# Tuning a helical minibinder against a DUF982 protein

The starting design was an 88-residue helical minibinder, modelled with its third and fourth helices against a DUF982 domain-containing protein from Phyllobacteriaceae.

Target sequence: MDRLQFFSPVRVSLGSGHPVQEIDSVAEATVFLRNWPVGRRGPVYLCAVNCCAAAMNGQMSAEEVRKSFSSFARITGLLRDRAQSPISRDAYGGALPNRPASESQ

Starting binder: RRRLRRRLRRLMRILRIPRRRRRRILRLFRETDALRDVEALLRELERAAAEAGPGRRPPPEQREAMADMILFFLAPLVRRERRRRRRR

Here is the predicted structure of the unmutated complex.
Amino acid sequence: MDRLQFFSPVRVSLGSGHPVQEIDSVAEATVFLRNWPVGRRGPVYLCAVNCCAAAMNGQMSAEEVRKSFSSFARITGLLRDRAQSPISRDAYGGALPNRPASESQ
Amino acid sequence: RRRLRRRLRRLMRILRIPRRRRRRILRLFRETDALRDVEALLRELERAAAEAGPGRRPPPEQREAMADMILFFLAPLVRRERRRRRRR
């Protein structure tokens, strides 16, 4: 049922060398969170899990979950948007990582 | 309890959270009994905000994400507590 589908994907990666995953739904976000390392399951993680559960119980919309999951990913440093913050060393203003030797804030 | 509220207000100032959202967050904080959970959240967010460096703020996108997370964390706790009270 499409009510748990996100309007746009959240792009995340577990780290350098890991593939970027596109999370398109509450179900996919739940799977991602179930694989999250046990030692890194703090309050922000728990909040994302609770939002997913609320949506599955009909108490939260899929877009609210997308926002909470995106917030979790940004706070924990997983977000791999094509347009990253200018202060990130991994990307500077571009959609592609094509300037590995560039310096910036 | 008063110390935790002061920490929350200070964090919200660092994050530049708009006045309307700050009022909503403080209202939710006053209504919840889950103070240990709120303190744990504040520790995580304070640590993340400190990565911007002394006297600096996190980037706008991260500030917005942290503000959203505070609301996503608090609102369900308060709704569950209100629902329990009404069933009596």

All structures here were computed, and each change's effect was inferred from a predicted interface rather than measured.

On the binder's fourth helix, Met69 sat among the target's Val44, Cys47, Ser71, Phe72 and Ile75, a largely hydrophobic patch. The binder's own Phe72 and Phe73 lay alongside, and its Asp68 formed a salt bridge with target Lys67. From the third helix, Leu41 and Leu45 touched target Pro43 and Ile75, respectively, while Glu44 hydrogen-bonded to the backbone of target Val44.

Each variant was compared with the baseline, the best design up to that point. All changes were in the binder.

## 1. p.Pro59Phe and p.Ala65Asn

Pro59, in a binder loop, had no lasting target contact, while Ala65 rested against target Ser71 and Arg74. Computed binding fell sharply. Phe59 found no partner, and Asn65 gained a backbone hydrogen bond with target Ser71 but lost Arg74. A polar group may fit poorly here, or the loop may have needed proline's rigidity.

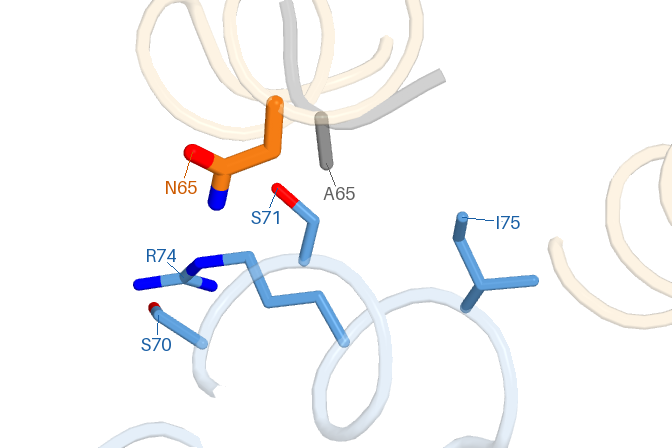
The p.Ala65Asn change, with the old side chain gray, the new one orange and target Ser70, Ser71, Arg74 and Ile75 blue. Dashes in these pictures mark polar contacts in a single prediction; the discussion ignores those that don't recur across predictions.

## 2. p.Asp68Gln and p.Phe72Trp

Binder Asp68 paired with target Lys67, and binder Phe72 lay against target Cys51, Lys67 and Ser68. The variant was predicted to weaken binding. Neutral Gln68 lost the salt bridge, and Trp72 lost target Cys51 despite its larger ring. Either loss could have been responsible.

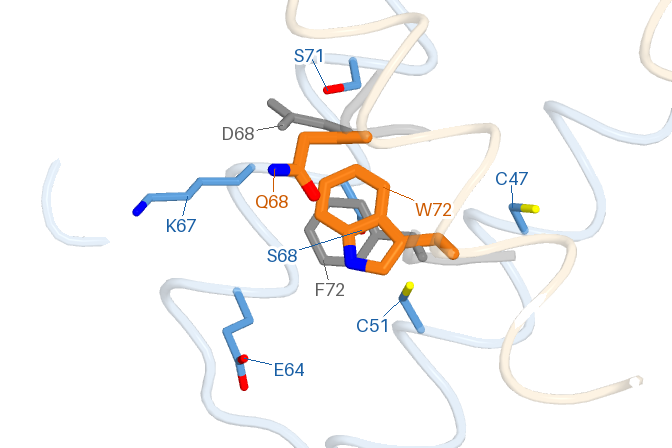
The p.Phe72Trp and p.Asp68Gln changes beside target Cys47, Cys51, Glu64, Lys67, Ser68 and Ser71.

## 3. p.Glu61Asn and p.Phe72Ile

The same binder ring was replaced, along with Glu61, which leaned on target Arg74. Computed binding was about level, and the baseline stayed. Asn61 still touched target Arg74, while Ile72 met target Cys47 and Ser68. This suggested that another hydrophobic side chain could stand in for the ring.

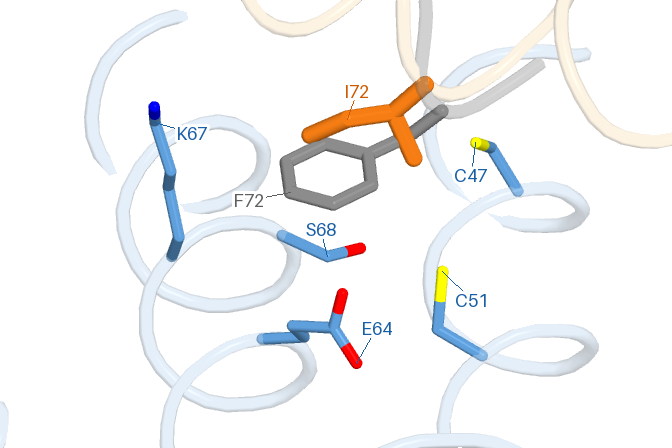
The p.Phe72Ile change beside target Cys47, Cys51, Glu64, Lys67 and Ser68.

## 4. p.Glu61Tyr and p.Met69Glu

Binder Glu61 touched target Arg74, and Met69 occupied the target's hydrophobic patch. By the model, this variant was far less likely to bind. It could not be placed reliably, so its contacts were unknown. One plausible cause was the cost of burying glutamate's charge among nonpolar residues.

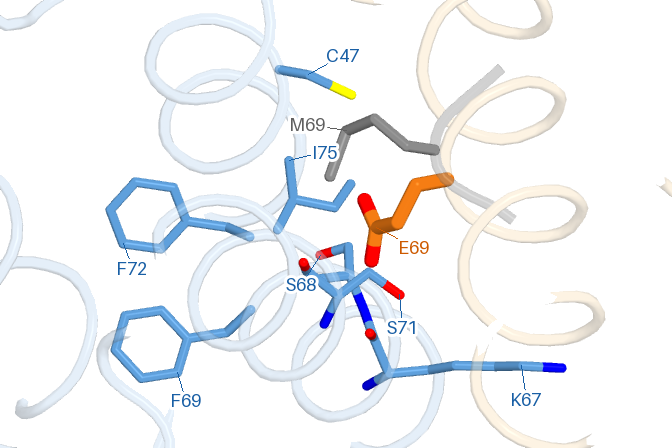
The p.Met69Glu change, overlaid on the earlier design's pose, with target Cys47, Lys67, Ser68, Phe69, Ser71, Phe72 and Ile75.

## 5. p.Glu44Gln, p.Asp68Asn, p.Phe72Ala and p.Phe73His

Binder Glu44 and Asp68 engaged target Val44 and Lys67, while binder Phe72 and Phe73 covered a stretch including target Cys51, Cys47 and Pro43. The calculation disfavored the combination. Gln44 kept the hydrogen bond, but Asn68 made no salt bridge, and Ala72 and His73 only grazed the target. Lost hydrophobic packing probably contributed.

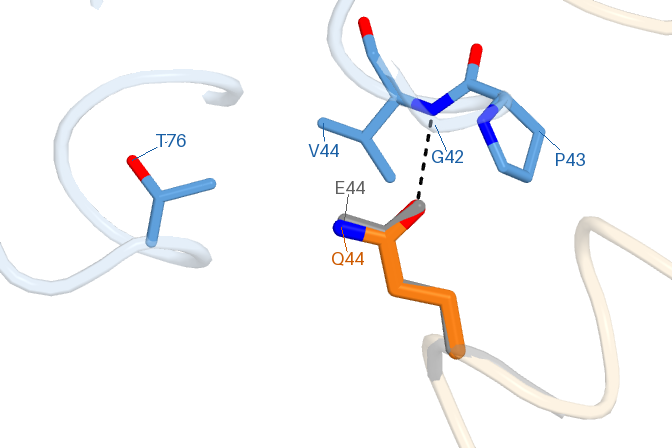
The p.Glu44Gln change, with the old binder overlaid on the new pose, near target Gly42, Pro43, Val44 and Thr76.

## 6. p.Pro59Ser, p.Asp68Gln, p.Met69Ala and p.Phe72Gln

Binder Pro59 was off the interface, whereas Asp68, Met69 and Phe72 spanned target Lys67, the hydrophobic patch and Cys51. These changes were expected to reduce affinity greatly. Ser59 stayed clear of the target, and the other three merely brushed it. Alanine was probably too short for the patch, and glutamine too polar to replace the ring.

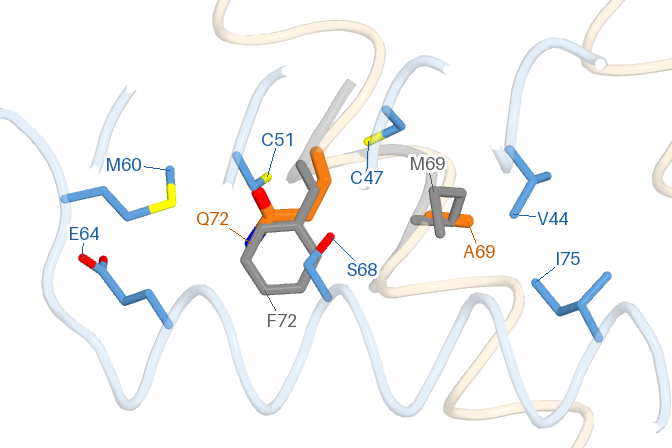
The p.Phe72Gln and p.Met69Ala changes beside target Val44, Cys47, Cys51, Met60, Glu64, Ser68 and Ile75.

## 7. p.Arg22Gln, p.Asp68Thr, p.Phe73Tyr and p.Pro76Asn

Binder Arg22 and Pro76 had no regular partners, Asp68 paired with target Lys67, and Phe73 covered target Pro43 and Cys47. The variant was predicted to strengthen binding and became the baseline.

Thr68 gave up the salt bridge but packed against target Lys67 and Ser71. Tyr73 kept the ring's contacts, Asn76 lightly touched target Cys47, Asn50, Cys51 and Met60, and Gln22 made no contact. Removing a proline may have relaxed the fourth helix, though no single change could be credited.

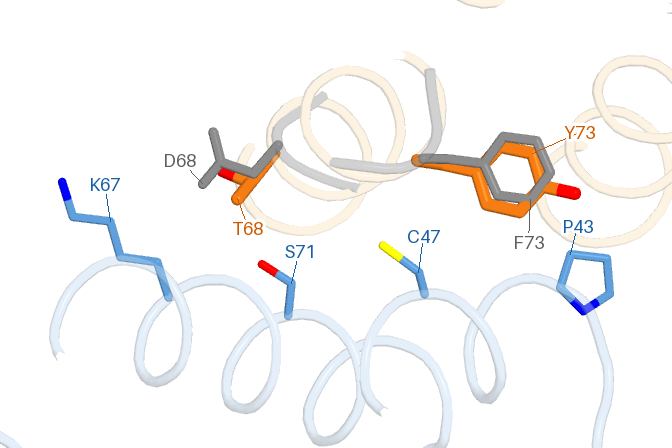
The p.Phe73Tyr and p.Asp68Thr changes beside target Pro43, Cys47, Lys67 and Ser71.

## 8. p.Ala48Ile and p.Met69Ile

Binder Ala48 skimmed target Ile75, and Met69 filled the hydrophobic patch. Computed binding went up, and both changes were carried into the baseline.

Ile48 still only skimmed target Ile75, while Ile69 held the patch apart from target Phe72. Binder Asn76 settled against target Asn50, although binder Leu45 and Gln62 lost their packing on target Ile75 and Arg74. The stiffer, branched Ile69 may have seated the helix better, but the contacts gave no clear explanation.

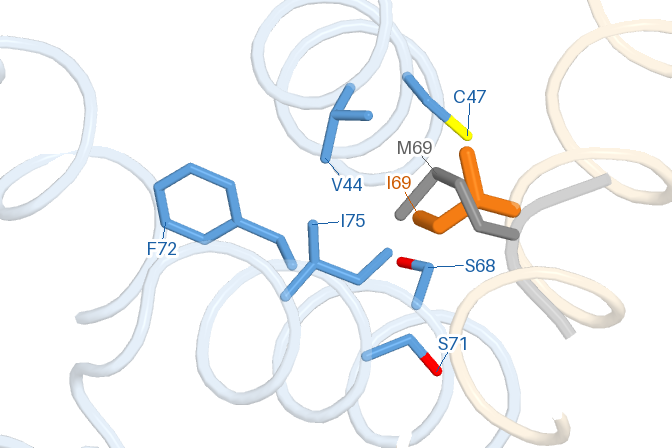
The p.Met69Ile change among target Val44, Cys47, Ser68, Ser71, Phe72 and Ile75.

## 9. p.Asp37Glu, p.Ala40Arg, p.Ile69Ala and p.Phe72Gln

Binder Asp37 had no partner, Ala40 grazed target Pro43, and Ile69 sat in the patch. Binder Phe72 by now reached target Cys51, Met60, Glu64, Lys67 and Ser68. The calculation strongly disfavored this variant. Glu37 and Arg40 added no contacts, Ala69 scarcely reached the patch, and Gln72 kept only target Ser68. Stripping the hydrophobic center was again the likely cause.

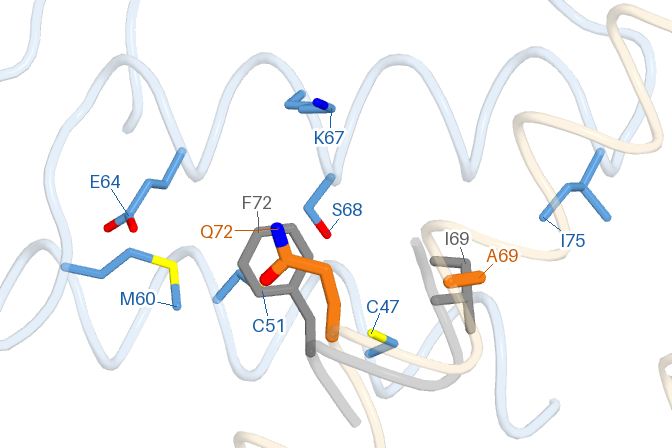
The p.Phe72Gln and p.Ile69Ala changes beside target Cys47, Cys51, Met60, Glu64, Lys67, Ser68 and Ile75.

## 10. p.Glu44Ile, p.Glu64Leu, p.Phe72His and p.Asn76Tyr

In the binder, Glu44 hydrogen-bonded to target Val44, Glu64 brushed target Lys67, Phe72 filled its site by target Cys51, and Asn76 met target Asn50. Predicted binding dropped steeply. Ile44 lost the hydrogen bond, Leu64 lost contact, and His72 retained only target Cys51 and Ser68. Tyr76 added target Leu46, apparently too little to compensate.

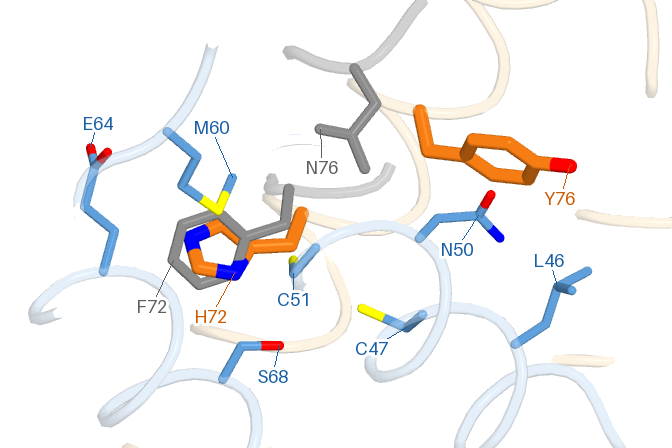
The p.Phe72His and p.Asn76Tyr changes beside target Leu46, Cys47, Asn50, Cys51, Met60, Glu64 and Ser68.

## 11. p.Ile17Val and p.Ala52Pro

Neither Ile17, in a binder loop, nor Ala52, in the third helix, consistently touched the target. Expected affinity was essentially unchanged, and neither change was kept. Both new residues also lay off the interface, which probably explained the indifference.

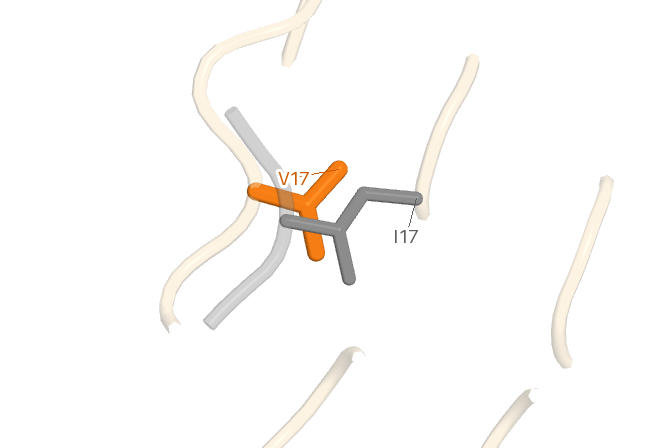
The p.Ile17Val change, with no target residue near enough to draw.

## 12. p.Arg21Glu, p.Glu31Gly, p.Glu44Gln and p.Glu61Gly

Binder Arg21 and Glu31 had no target partners, Glu44 bonded to target Val44, and Glu61 now formed a salt bridge with target Arg74. The model rated this variant less likely to bind. Gln44 preserved its contacts, but Gly61 hardly touched target Arg74, which instead hydrogen-bonded to the backbone of binder Pro60. The lost charge pair may have mattered, as may two helix-loosening glycines.

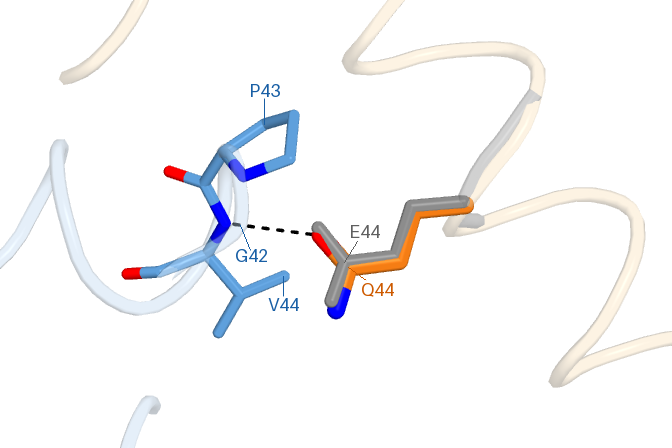
The p.Glu44Gln change beside target Gly42, Pro43 and Val44.

## 13. p.Ile69Met, p.Phe72Asn, p.Arg79Val and p.Arg83Ser

Binder Ile69 and Phe72 formed the interface's center, while Arg79 and Arg83 reached target Gln59. The changes were predicted to weaken binding substantially. Met69 covered the patch as it originally had, but Asn72 kept only target Cys51, and both links to target Gln59 vanished. Those losses seemed likelier causes than methionine's return.

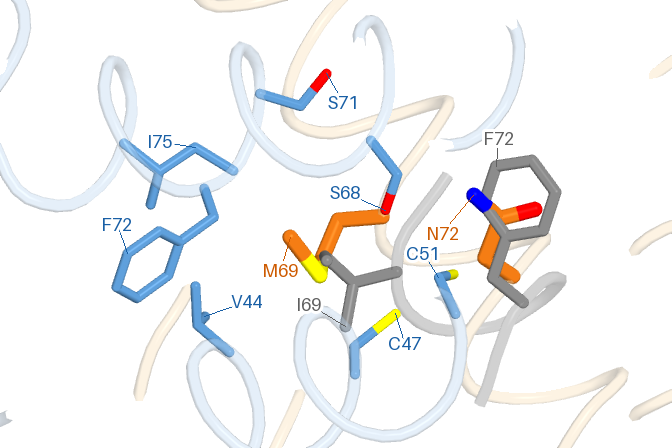
The p.Ile69Met and p.Phe72Asn changes beside target Val44, Cys47, Cys51, Ser68, Ser71, Phe72 and Ile75.

## 14. p.Ala52Pro and p.Arg87Ala

Binder Ala52 and Arg87, the latter near the chain's end, lacked stable target contacts. The calculation showed no real preference, so the baseline stood. Neither replacement reached the target. Proline often disrupts helices, but this position again appeared to tolerate it.

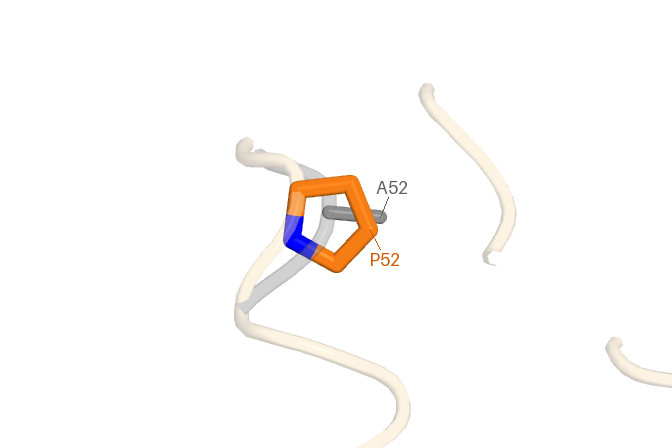
The p.Ala52Pro change, with no target residue within drawing range.

## 15. p.Glu61Asp, p.Gln62Ser, p.Ala65Pro and p.Arg83Glu

Binder Glu61, Gln62 and Ala65 clustered around target Arg74, and Arg83 hydrogen-bonded to target Gln59. This set was expected to reduce affinity. The contacts explained little: Asp61 kept the salt bridge, Ser62 a light touch, Pro65 the packing and Glu83 the hydrogen bond. Proline may have strained the fourth helix.

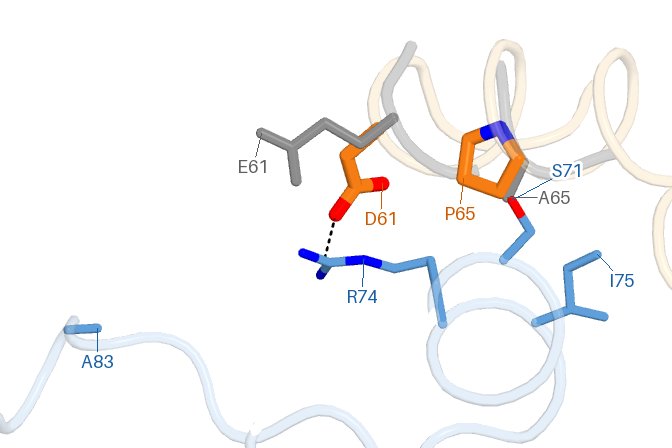
The p.Ala65Pro and p.Glu61Asp changes beside target Ser71, Arg74, Ile75 and Ala83.

## 16. p.Ala40Arg, p.Glu64Arg, p.Tyr73Phe and p.Asn76Trp

Binder Ala40 and Glu64 grazed target Pro43 and Lys67, respectively. Tyr73 covered target Pro43 and Cys47, and Asn76 met target Asn50. Computed binding went down. Arg40, Phe73 and Trp76 kept the same partners, but Arg64 lost contact and binder Arg79 stopped packing against target Gln59. Tryptophan's bulk or added positive charge near target Lys67 could have contributed.

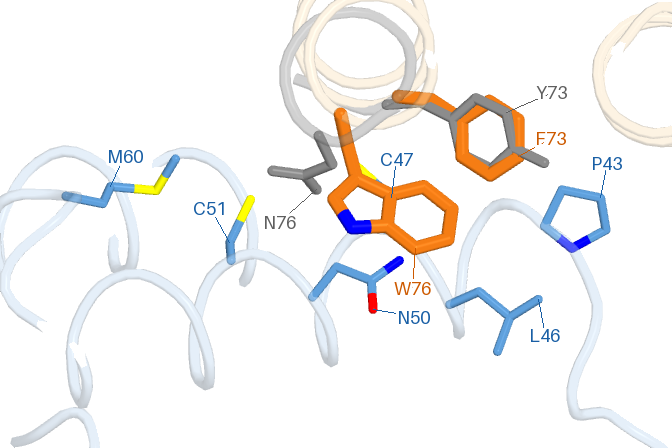
The p.Tyr73Phe and p.Asn76Trp changes beside target Pro43, Leu46, Cys47, Asn50, Cys51 and Met60.

## 17. p.Gln62Trp and p.Arg79His

Binder Gln62 lightly touched target Arg74 and Ile75, and Arg79 lay against target Gln59. The pair was disfavored by the calculation. Trp62 reached target Pro86 instead, while the shorter His79 only brushed target Gln59. New contacts, including a hydrogen bond from binder Asn76 to target Asn50, apparently did not offset the disruption.

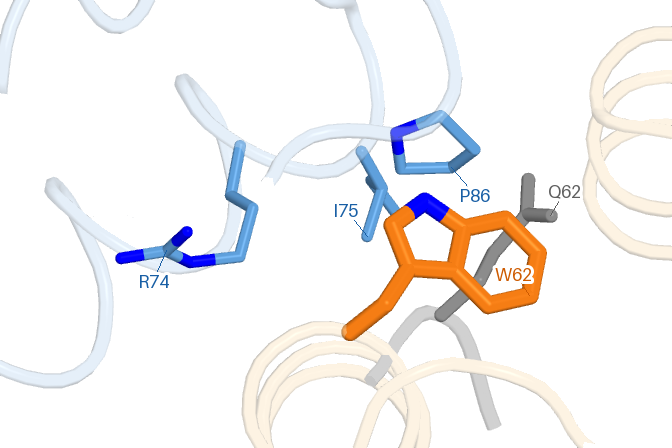
The p.Gln62Trp change beside target Arg74, Ile75 and Pro86.

## 18. p.Ala52Pro and p.Ala75Arg

Neither binder alanine had a persistent target contact. Predicted binding hardly moved, and the changes were not kept. Arg75 formed a salt bridge with target Glu64, while binder Asn76 lost its packing against target Asn50. The two may have cancelled, or the bridge may have been worth little, as exposed ones often are.

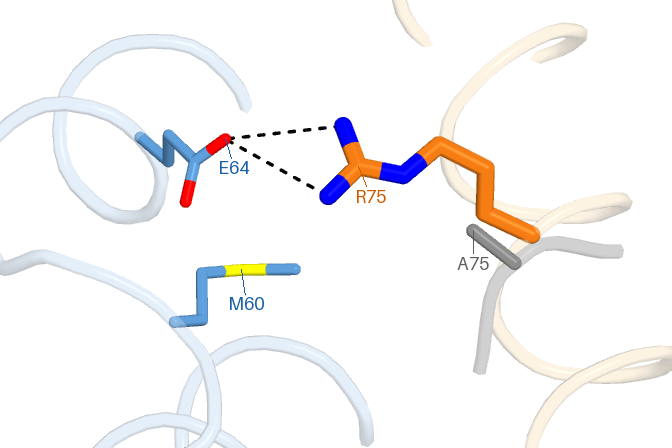
The p.Ala75Arg change beside target Met60 and Glu64.

## The final design and what the target wants

The best design was variant 8, which the model rated far more likely to bind than the start. It carried p.Arg22Gln, p.Ala48Ile, p.Asp68Thr, p.Met69Ile, p.Phe73Tyr and p.Pro76Asn.

Final binder: RRRLRRRLRRLMRILRIPRRRQRRILRLFRETDALRDVEALLRELERIAAEAGPGRRPPPEQREAMATIILFYLANLVRRERRRRRRR

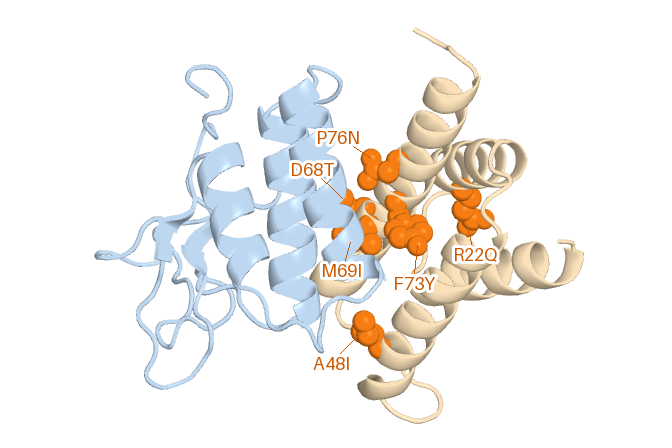
The final complex, with the target pale blue, the binder pale orange and side chains that differ from the start as orange spheres.

Because changes always came in groups, preferences at single positions remained inferences. Above all, the predictions favored a hydrophobic center on the binder's fourth helix: Ile69 against target Val44, Cys47 and Ile75, and Phe72 against target Cys51, Met60 and Ser68. Isoleucine also passed at binder position 72 in the starting background. Flanking these were small Ala65, Thr68 beside target Lys67, and aromatic Tyr73 over target Pro43.

Around that center, the favored design had a polar rim. Binder Glu44 bonded to the backbone of target Val44, Glu61 paired with target Arg74, Asn76 met target Asn50, and Arg79 and Arg83 reached target Gln59.

The predictions disfavored variants with alanine or polar side chains at binder positions 69 and 72, asparagine or proline at 65, or large aromatics at 62 and 76. They favored keeping the hydrophobic center filled and the polar rim intact.